Client: Which surface does this minibinder cover on bacterial hydrogenase maturation factor HypB?

Target: MKISVVRNILEANERIAEQNRDLFRENALFVINLMSSPGAGKTSLLERTIDALKGELKMGVIEGDIQSSQDAERVAAKGIPVVQINTGGACHLDGNMIRDTFDEFNFKEMDLLIIENVGNLVCPAEFKVGEDFKVMILSVTEGDDKPTKYPLMFHESKVLLVNKLDLLPYVDCSLERIKEDSLKINPDLNIFPISCKTGEGLEAWYAWLREGVKAKRA

Starting binder: DRKRVVELFFDAIRRLTRAYYALWNLERDARRAGNKGMEEAAREGKRRVEDLIQSLLIEFLKL

Predicted starting complex, target first:
Amino acid sequence: MKISVVRNILEANERIAEQNRDLFRENALFVINLMSSPGAGKTSLLERTIDALKGELKMGVIEGDIQSSQDAERVAAKGIPVVQINTGGACHLDGNMIRDTFDEFNFKEMDLLIIENVGNLVCPAEFKVGEDFKVMILSVTEGDDKPTKYPLMFHESKVLLVNKLDLLPYVDCSLERIKEDSLKINPDLNIFPISCKTGEGLEAWYAWLREGVKAKRA
Amino acid sequence: DRKRVVELFFDAIRRLTRAYYALWNLERDARRAGNKGMEEAAREGKRRVEDLIQSLLIEFLKL
Repeated sequence: MKISVVRNILEANERIAEQNRDLFRENALFVINLMSSPGAGKTSLLERTIDALKGELKMGVIEGDIQSSQDAERVAAKGIPVVQINTGGACHLDGNMIRDTFDEFNFKEMDLLIIENVGNLVCPAEFKVGEDFKVMILSVTEGDDKPTKYPLMFHESKVLLVNKLDLLPYVDCSLERIKEDSLKINPDLNIFPISCKTGEGLEAWYAWLREGVKAKRA
Repeated sequence: DRKRVVELFFDAIRRLTRAYYALWNLERDARRAGNKGMEEAAREGKRRVEDLIQSLLIEFLKL
């Protein structure tokens, strides 16, 4: 009697993600997977990051298509390689979607690849694509209850960026509540309060990226 | 004890997240097939899964 093995979508994706991760490692490429809800400032963060680091790091961007194509155009205007993925209505990017972009990049000539995931904080938490780390961005305008709404994403992420710090005096949001709840879920989470509008706090984020690239070049 | 409770908690959250993903696909494909009843049921199912995740996390944060 032959027992059939039924593989699930997550198990198949994990094998492809491992293959992607091996290729990225072979090229000493630091890869982050950037997650947010809509309106948290993910594109503004990318623009600030590119402006600050493209003179020292060779960067590329992969963009999910659930958001407007205008986001891809804004990033492309910065003069780095950008590839947009059509997810076909999926709530996440998977390893095959990422692999399909590889022809558009020269990884040997790159230091940092930023994957801008779709604007969903639930589904992408389960899908590795070969990235080194998941990075989450929230806005103070969303309040301070997001750790209770998206626990798996907080658990799976390495970095939390809390954006729009300049608006903190005008909104009902406690940074201390966000930090406390986030660290209960993930004690190893790095939390950076920032403002993409003013530039406040962004230097700690750039330093974290530089360290990641440096560690990967070994 | 406490370490095992945390471990089982995250296992439950992962399984609920997988259910959310399944319901997302069901909603999308039901919409494409013109099955409005199933589309609405899947959409409501996603909301209920989110509520369950949040309820469990609120209790976890009291630990």

Consultant: Its two helices cover a patch of loops and helices where hydrophobic side chains lie among charged ones and exposed backbone. The structures and every shift in binding described here are computed, with no measurement to confirm them.

Client: The first trial makes F10L and R18I. Binder F10 touches target H155 and I185, while R18 touches target L10 and forms a salt bridge with E126. What happens?

Consultant: It ranks far worse, so the start remains the current lead. No reliable bound arrangement emerges, leaving no contacts to explain the result.

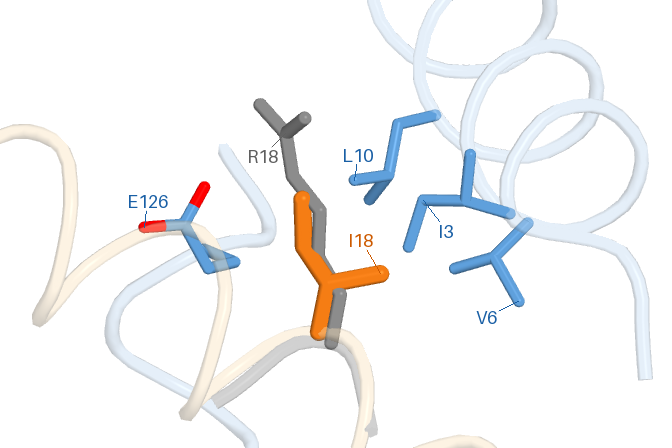
R18I near target L10 and E126, with the old side chain gray, the new one orange and target residues blue. Here and below, any dashes link polar atoms that lie close in one sampled model; the text counts only contacts that most of the models share.

Client: What about F10W alone, beside target H155 and I185?

Consultant: Predicted binding is greatly improved, and W10 is carried forward. It keeps both contacts and adds target P151 and L152, so the larger ring probably fills this mostly hydrophobic patch better.

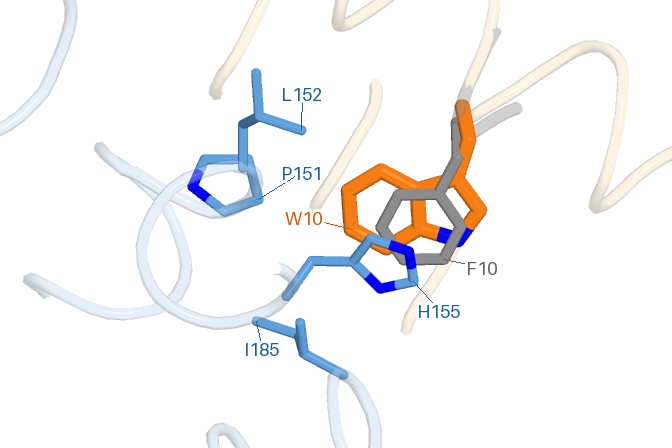
F10W with target P151, L152, H155 and I185.

Client: Next come T17N and Y21E. T17 touches target V122, E126 and L152; Y21 touches C91, H92, C123 and F127.

Consultant: The pair ranks better and is kept. N17 hydrogen-bonds to the target's V122 backbone and E21 to H92, while binder R28 gains a bond to the G89 backbone. These may outweigh the lost packing, though neither substitution is isolated.

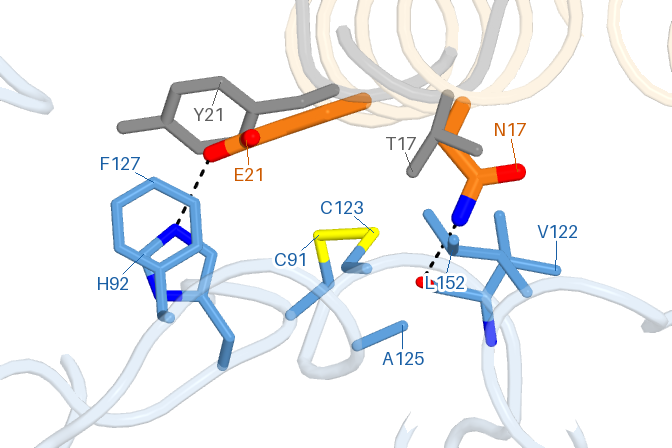
T17N and Y21E with target H92, V122 and C123.

Client: And Q54L? Q54 rests against target T148 and hydrogen-bonds to it.

Consultant: That is computed to be strongly unfavorable, so Q54 stays. Leucine only grazes T148, and binder W24 loses its bond to target G89. Glutamine's reach and polar tip probably suit this spot.

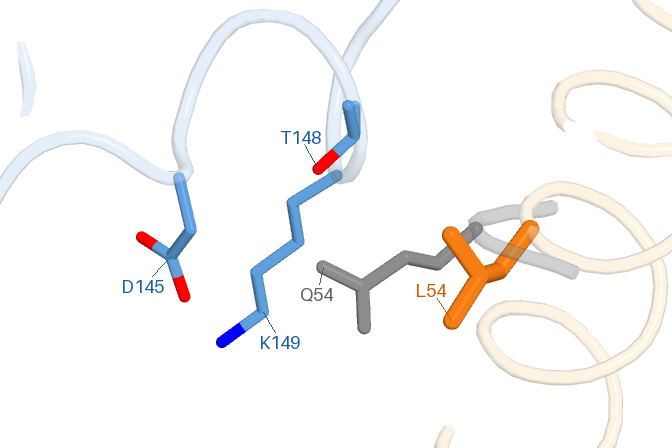
Q54L with target D145, T148 and K149.

Client: Suppose Q54F replaces that T148 partner, alongside L57E, where leucine touches target T148, P151 and I185?

Consultant: Predicted binding is sharply reduced, and both are dropped. F54 meets T148 and K149 without a hydrogen bond, while E57 brings charge to leucine's largely nonpolar neighbors. Either could be costly.

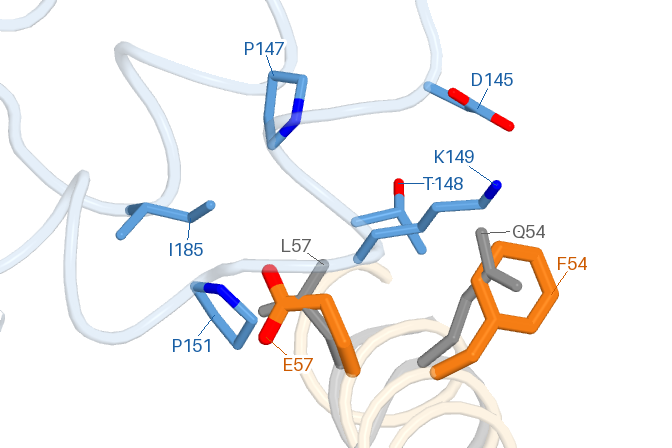
Q54F and L57E with target T148, K149, P151 and I185.

Client: How about W24M and R28K? Both old residues bond to the target's G89 backbone, and W24 also touches C91.

Consultant: The variant ranks worse and is set aside. K28 keeps its bond, but M24 trades G89 and C91 for C123. Losing the ring's hydrogen-bond donor may contribute.

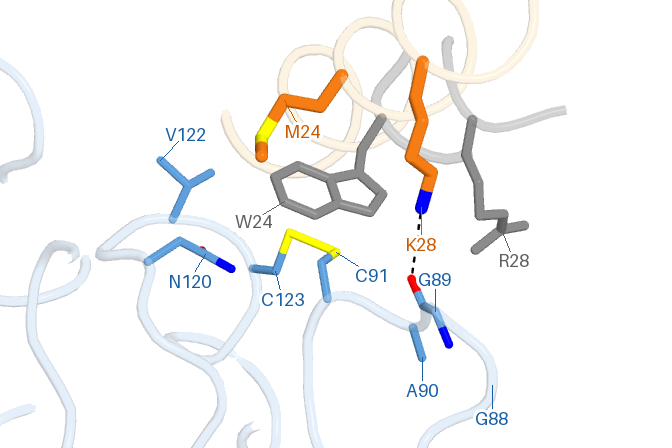
W24M and R28K with target G89, C91 and C123.

Client: The next trial combines N17T, Y20F, L57Q and L61Y. On the target, N17 contacts V122 and L152; Y20, V122 and C123; L57, T148, P151 and I185; and L61, D181 and K184.

Consultant: The combination is computed to be favorable and becomes the current lead. T17 exchanges the backbone bond for contact with target E126, while F20 and Q57 keep the same neighbors. Y61 reaches I185 and hydrogen-bonds to T148, as binder Q54 loses its own bond there. Wider coverage may help, but the credit cannot be divided.

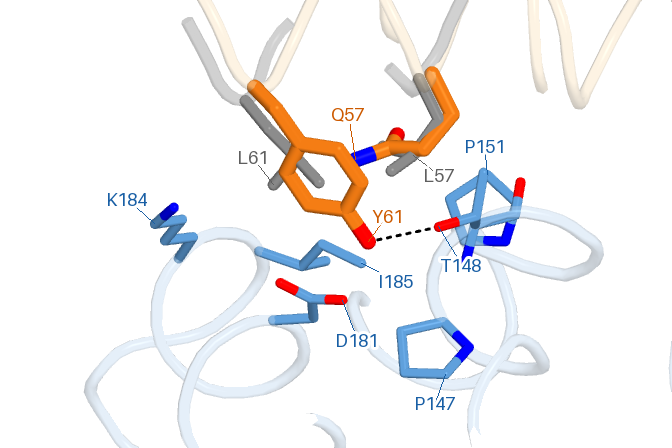
L57Q and L61Y with target T148, D181, K184 and I185.

Client: Does F20Y matter, where the ring lies against target V122 and C123?

Consultant: Predicted binding is essentially unchanged, so F20 stays. Tyrosine touches the same pair, suggesting that its hydroxyl adds little.

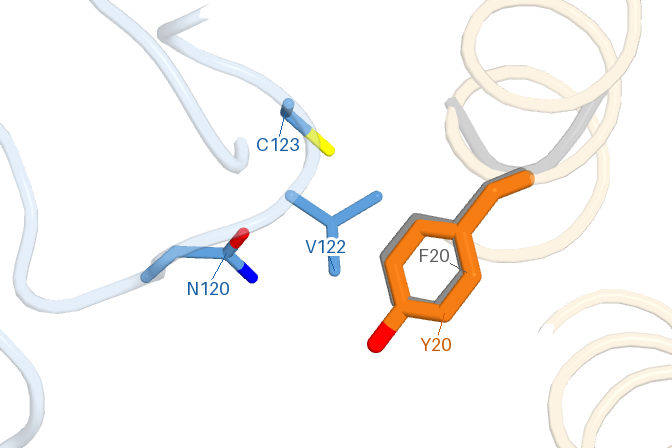
F20Y with target V122 and C123.

Client: What of Q57A and Y61L? Q57 touches target T148, P151 and I185; Y61 bonds to T148 and touches D181, K184 and I185.

Consultant: This ranks better, and both carry forward. A57 retains T148 and P151, and L61 keeps tyrosine's neighbors without its hydrogen bonds. Binder Q54 now bonds to target D145 and T148, perhaps because the smaller side chains let it settle in.

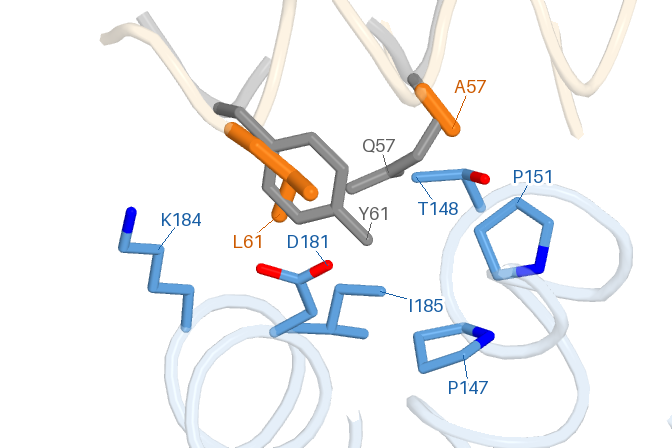
Q57A and Y61L with target T148, P151 and I185.

Client: Then W10S and R18W? W10 covers target P151, L152, H155 and I185. R18 touches target L10 and F127, bonds to the C123 backbone and pairs with E126.

Consultant: Predicted binding is reduced, and neither is kept. S10 makes no lasting contact. W18 meets target V6 and L10 and hydrogen-bonds to E126, without a salt bridge. Lost packing and lost charge pairing are both plausible causes.

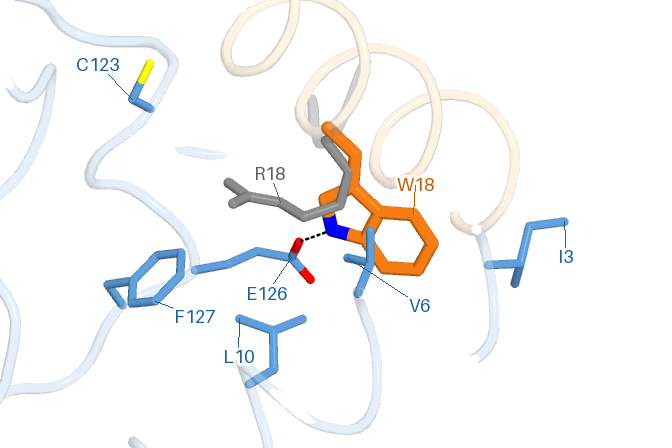
R18W with target V6, L10 and E126.

Client: And W24H with I53T? W24 bonds to the target's G89 backbone and touches C91; I53 touches P151.

Consultant: It ranks about the same, so the current lead stands. Both replacements preserve those contacts, although binder R14 loses its salt bridge to target E126. Histidine, unlike methionine, has a ring NH that can presumably stand in for tryptophan's.

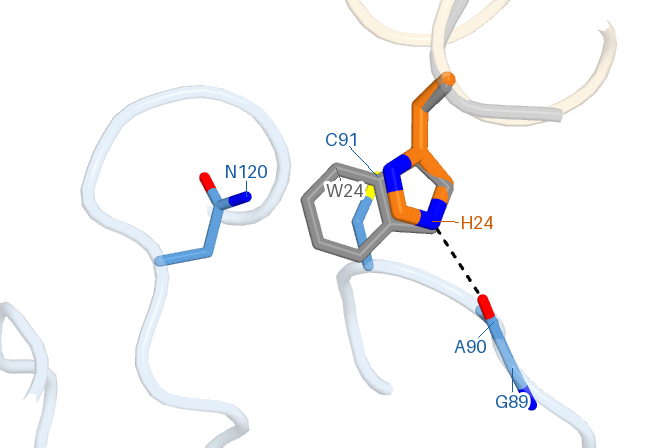
W24H with target G89 and C91.

Client: Now take F20E, R32L, I53V and A57Q. F20 touches target V122 and C123, R32 bonds to the G88 backbone, I53 meets P151, and A57 meets T148 and P151.

Consultant: The set is computed to be strongly unfavorable and is discarded. E20 loses C123 and L32 disengages, while V53 keeps P151 and Q57 adds I185. Binder W24 also loses its backbone bond. Charge beside hydrophobic V122 and poorer attachment to the glycine loop are likely contributors.

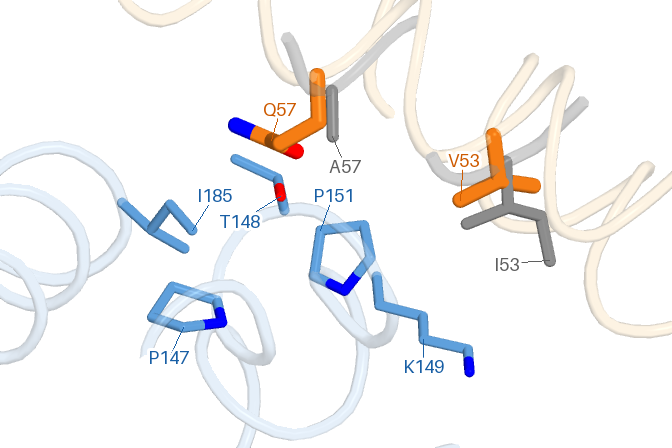
I53V and A57Q with target T148, P151 and I185.

Client: What about E21L and L61W? E21 bonds to target H92 and touches C91 and C123; L61 touches T148, D181, K184 and I185.

Consultant: The pair ranks worse and is dropped. W61 adds target P147, and L21 touches H92, C123 and F127. The H92 hydrogen bond disappears, as does binder R28's bond to G89, and the added packing may not compensate.

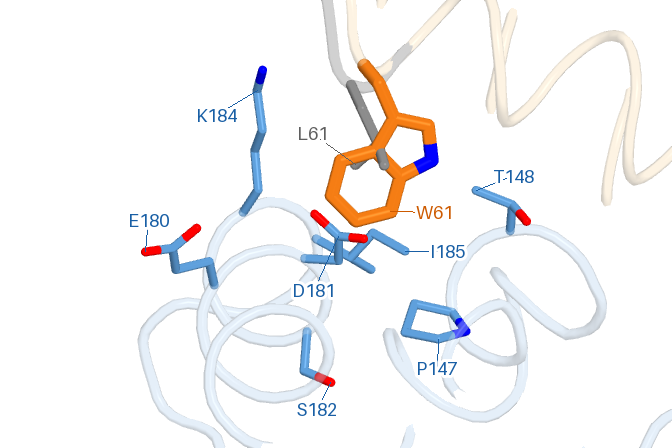
L61W with target P147, T148, D181 and K184.

Client: How do Q54D and A57N fare? Q54 bonds to target D145 and T148 and touches K149; A57 sits against T148 and P151.

Consultant: Predicted binding is greatly reduced, leaving the current lead in place. N57 gains bonds to the target's P147 and T148 backbone, but D54 retains only a T148 bond. Aspartate is shorter than glutamine and may be repelled by D145.

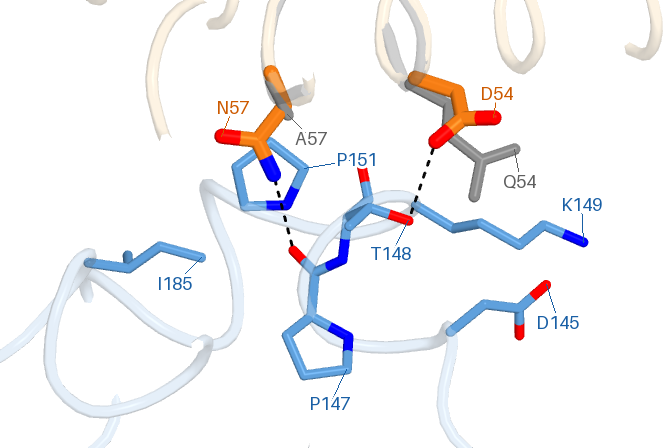
Q54D and A57N with target D145, P147 and T148.

Client: And F20K with A57M, replacing the ring on target V122 and C123 and the methyl on T148 and P151?

Consultant: That ranks far worse, and neither stays. K20 loses C123, M57 adds I185, and binder R14 and W24 lose polar links to target E126 and G89. Removing the ring or crowding position 57 could shift the binder.

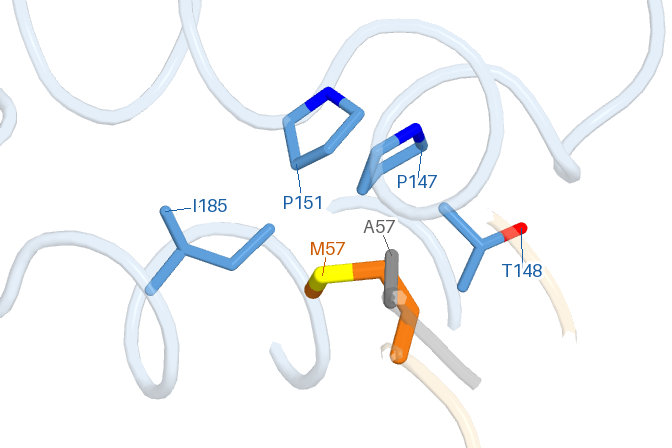
A57M with target T148, P151 and I185.

Client: Consider R14M, R18P, I53K and A57V. R14 touches target L152 and pairs with E126 and E156; R18 engages target L10, C123, E126 and F127. I53 and A57 both touch P151, and A57 also T148.

Consultant: This is computed to be strongly unfavorable and is not kept. M14 retains only L152, P18 touches target V6 and E126, K53 merely brushes V122 and T148, and V57 keeps alanine's neighbors. Losing the arginines' salt bridges probably hurts, and proline may distort the helix.

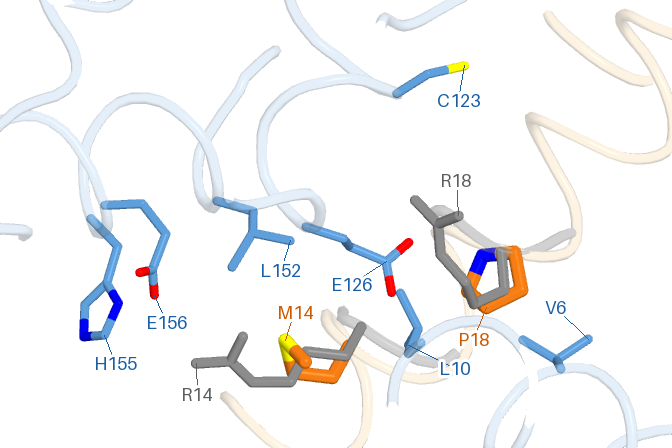
R14M and R18P with target E126, L152 and E156.

Client: What does I58V do, where isoleucine touches target T148?

Consultant: Predicted binding is about unchanged, and I58 stays. Valine also reaches T148, so the extra carbon seems dispensable.

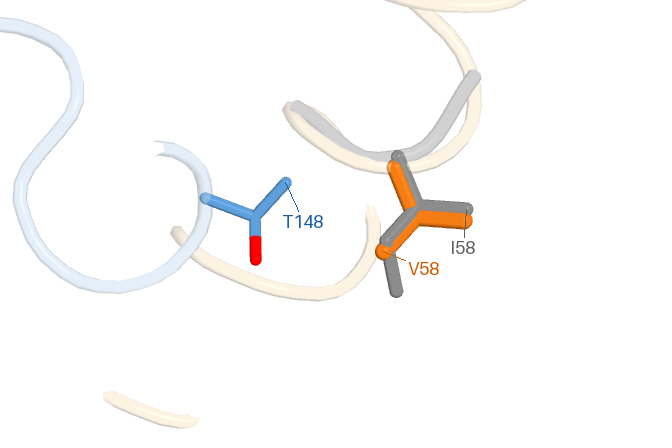
I58V with target T148.

Client: Which design ranks best overall?

Consultant: The one carrying F10W, Y20F, Y21E and L57A, whose predicted binding is greatly improved over the start, with a confidently modelled interface.

Final binder: DRKRVVELFWDAIRRLTRAFEALWNLERDARRAGNKGMEEAAREGKRRVEDLIQSLAIEFLKL

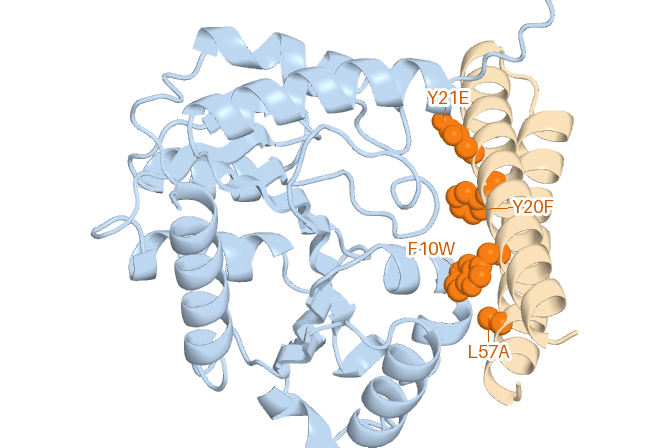
The final complex, with the target pale blue, the binder pale orange and side chains that differ from the start as orange spheres.

Client: So what does this target want from a binder?

Consultant: On the binder's first helix, the predictions favor tryptophan at 10 against target P151, L152, H155 and I185, the clearest single gain. Phenylalanine or tyrosine serves at 20, over V122 and C123. Combined substitutions suggest, less firmly, arginines at 14 and 18 near E126, glutamate at 21 for H92, and hydrogen-bond donors at 24, 28 and 32 for the G88 and G89 backbone.

On the second helix, they favor glutamine at 54 for target D145 and T148, and a small alanine at 57 together with leucine at 61, spanning T148, P151 and I185. They argue against leucine at 54 and, from combined changes only, against phenylalanine or aspartate there, charge at 20, a smaller side chain at 10, and giving up the arginines' salt bridges.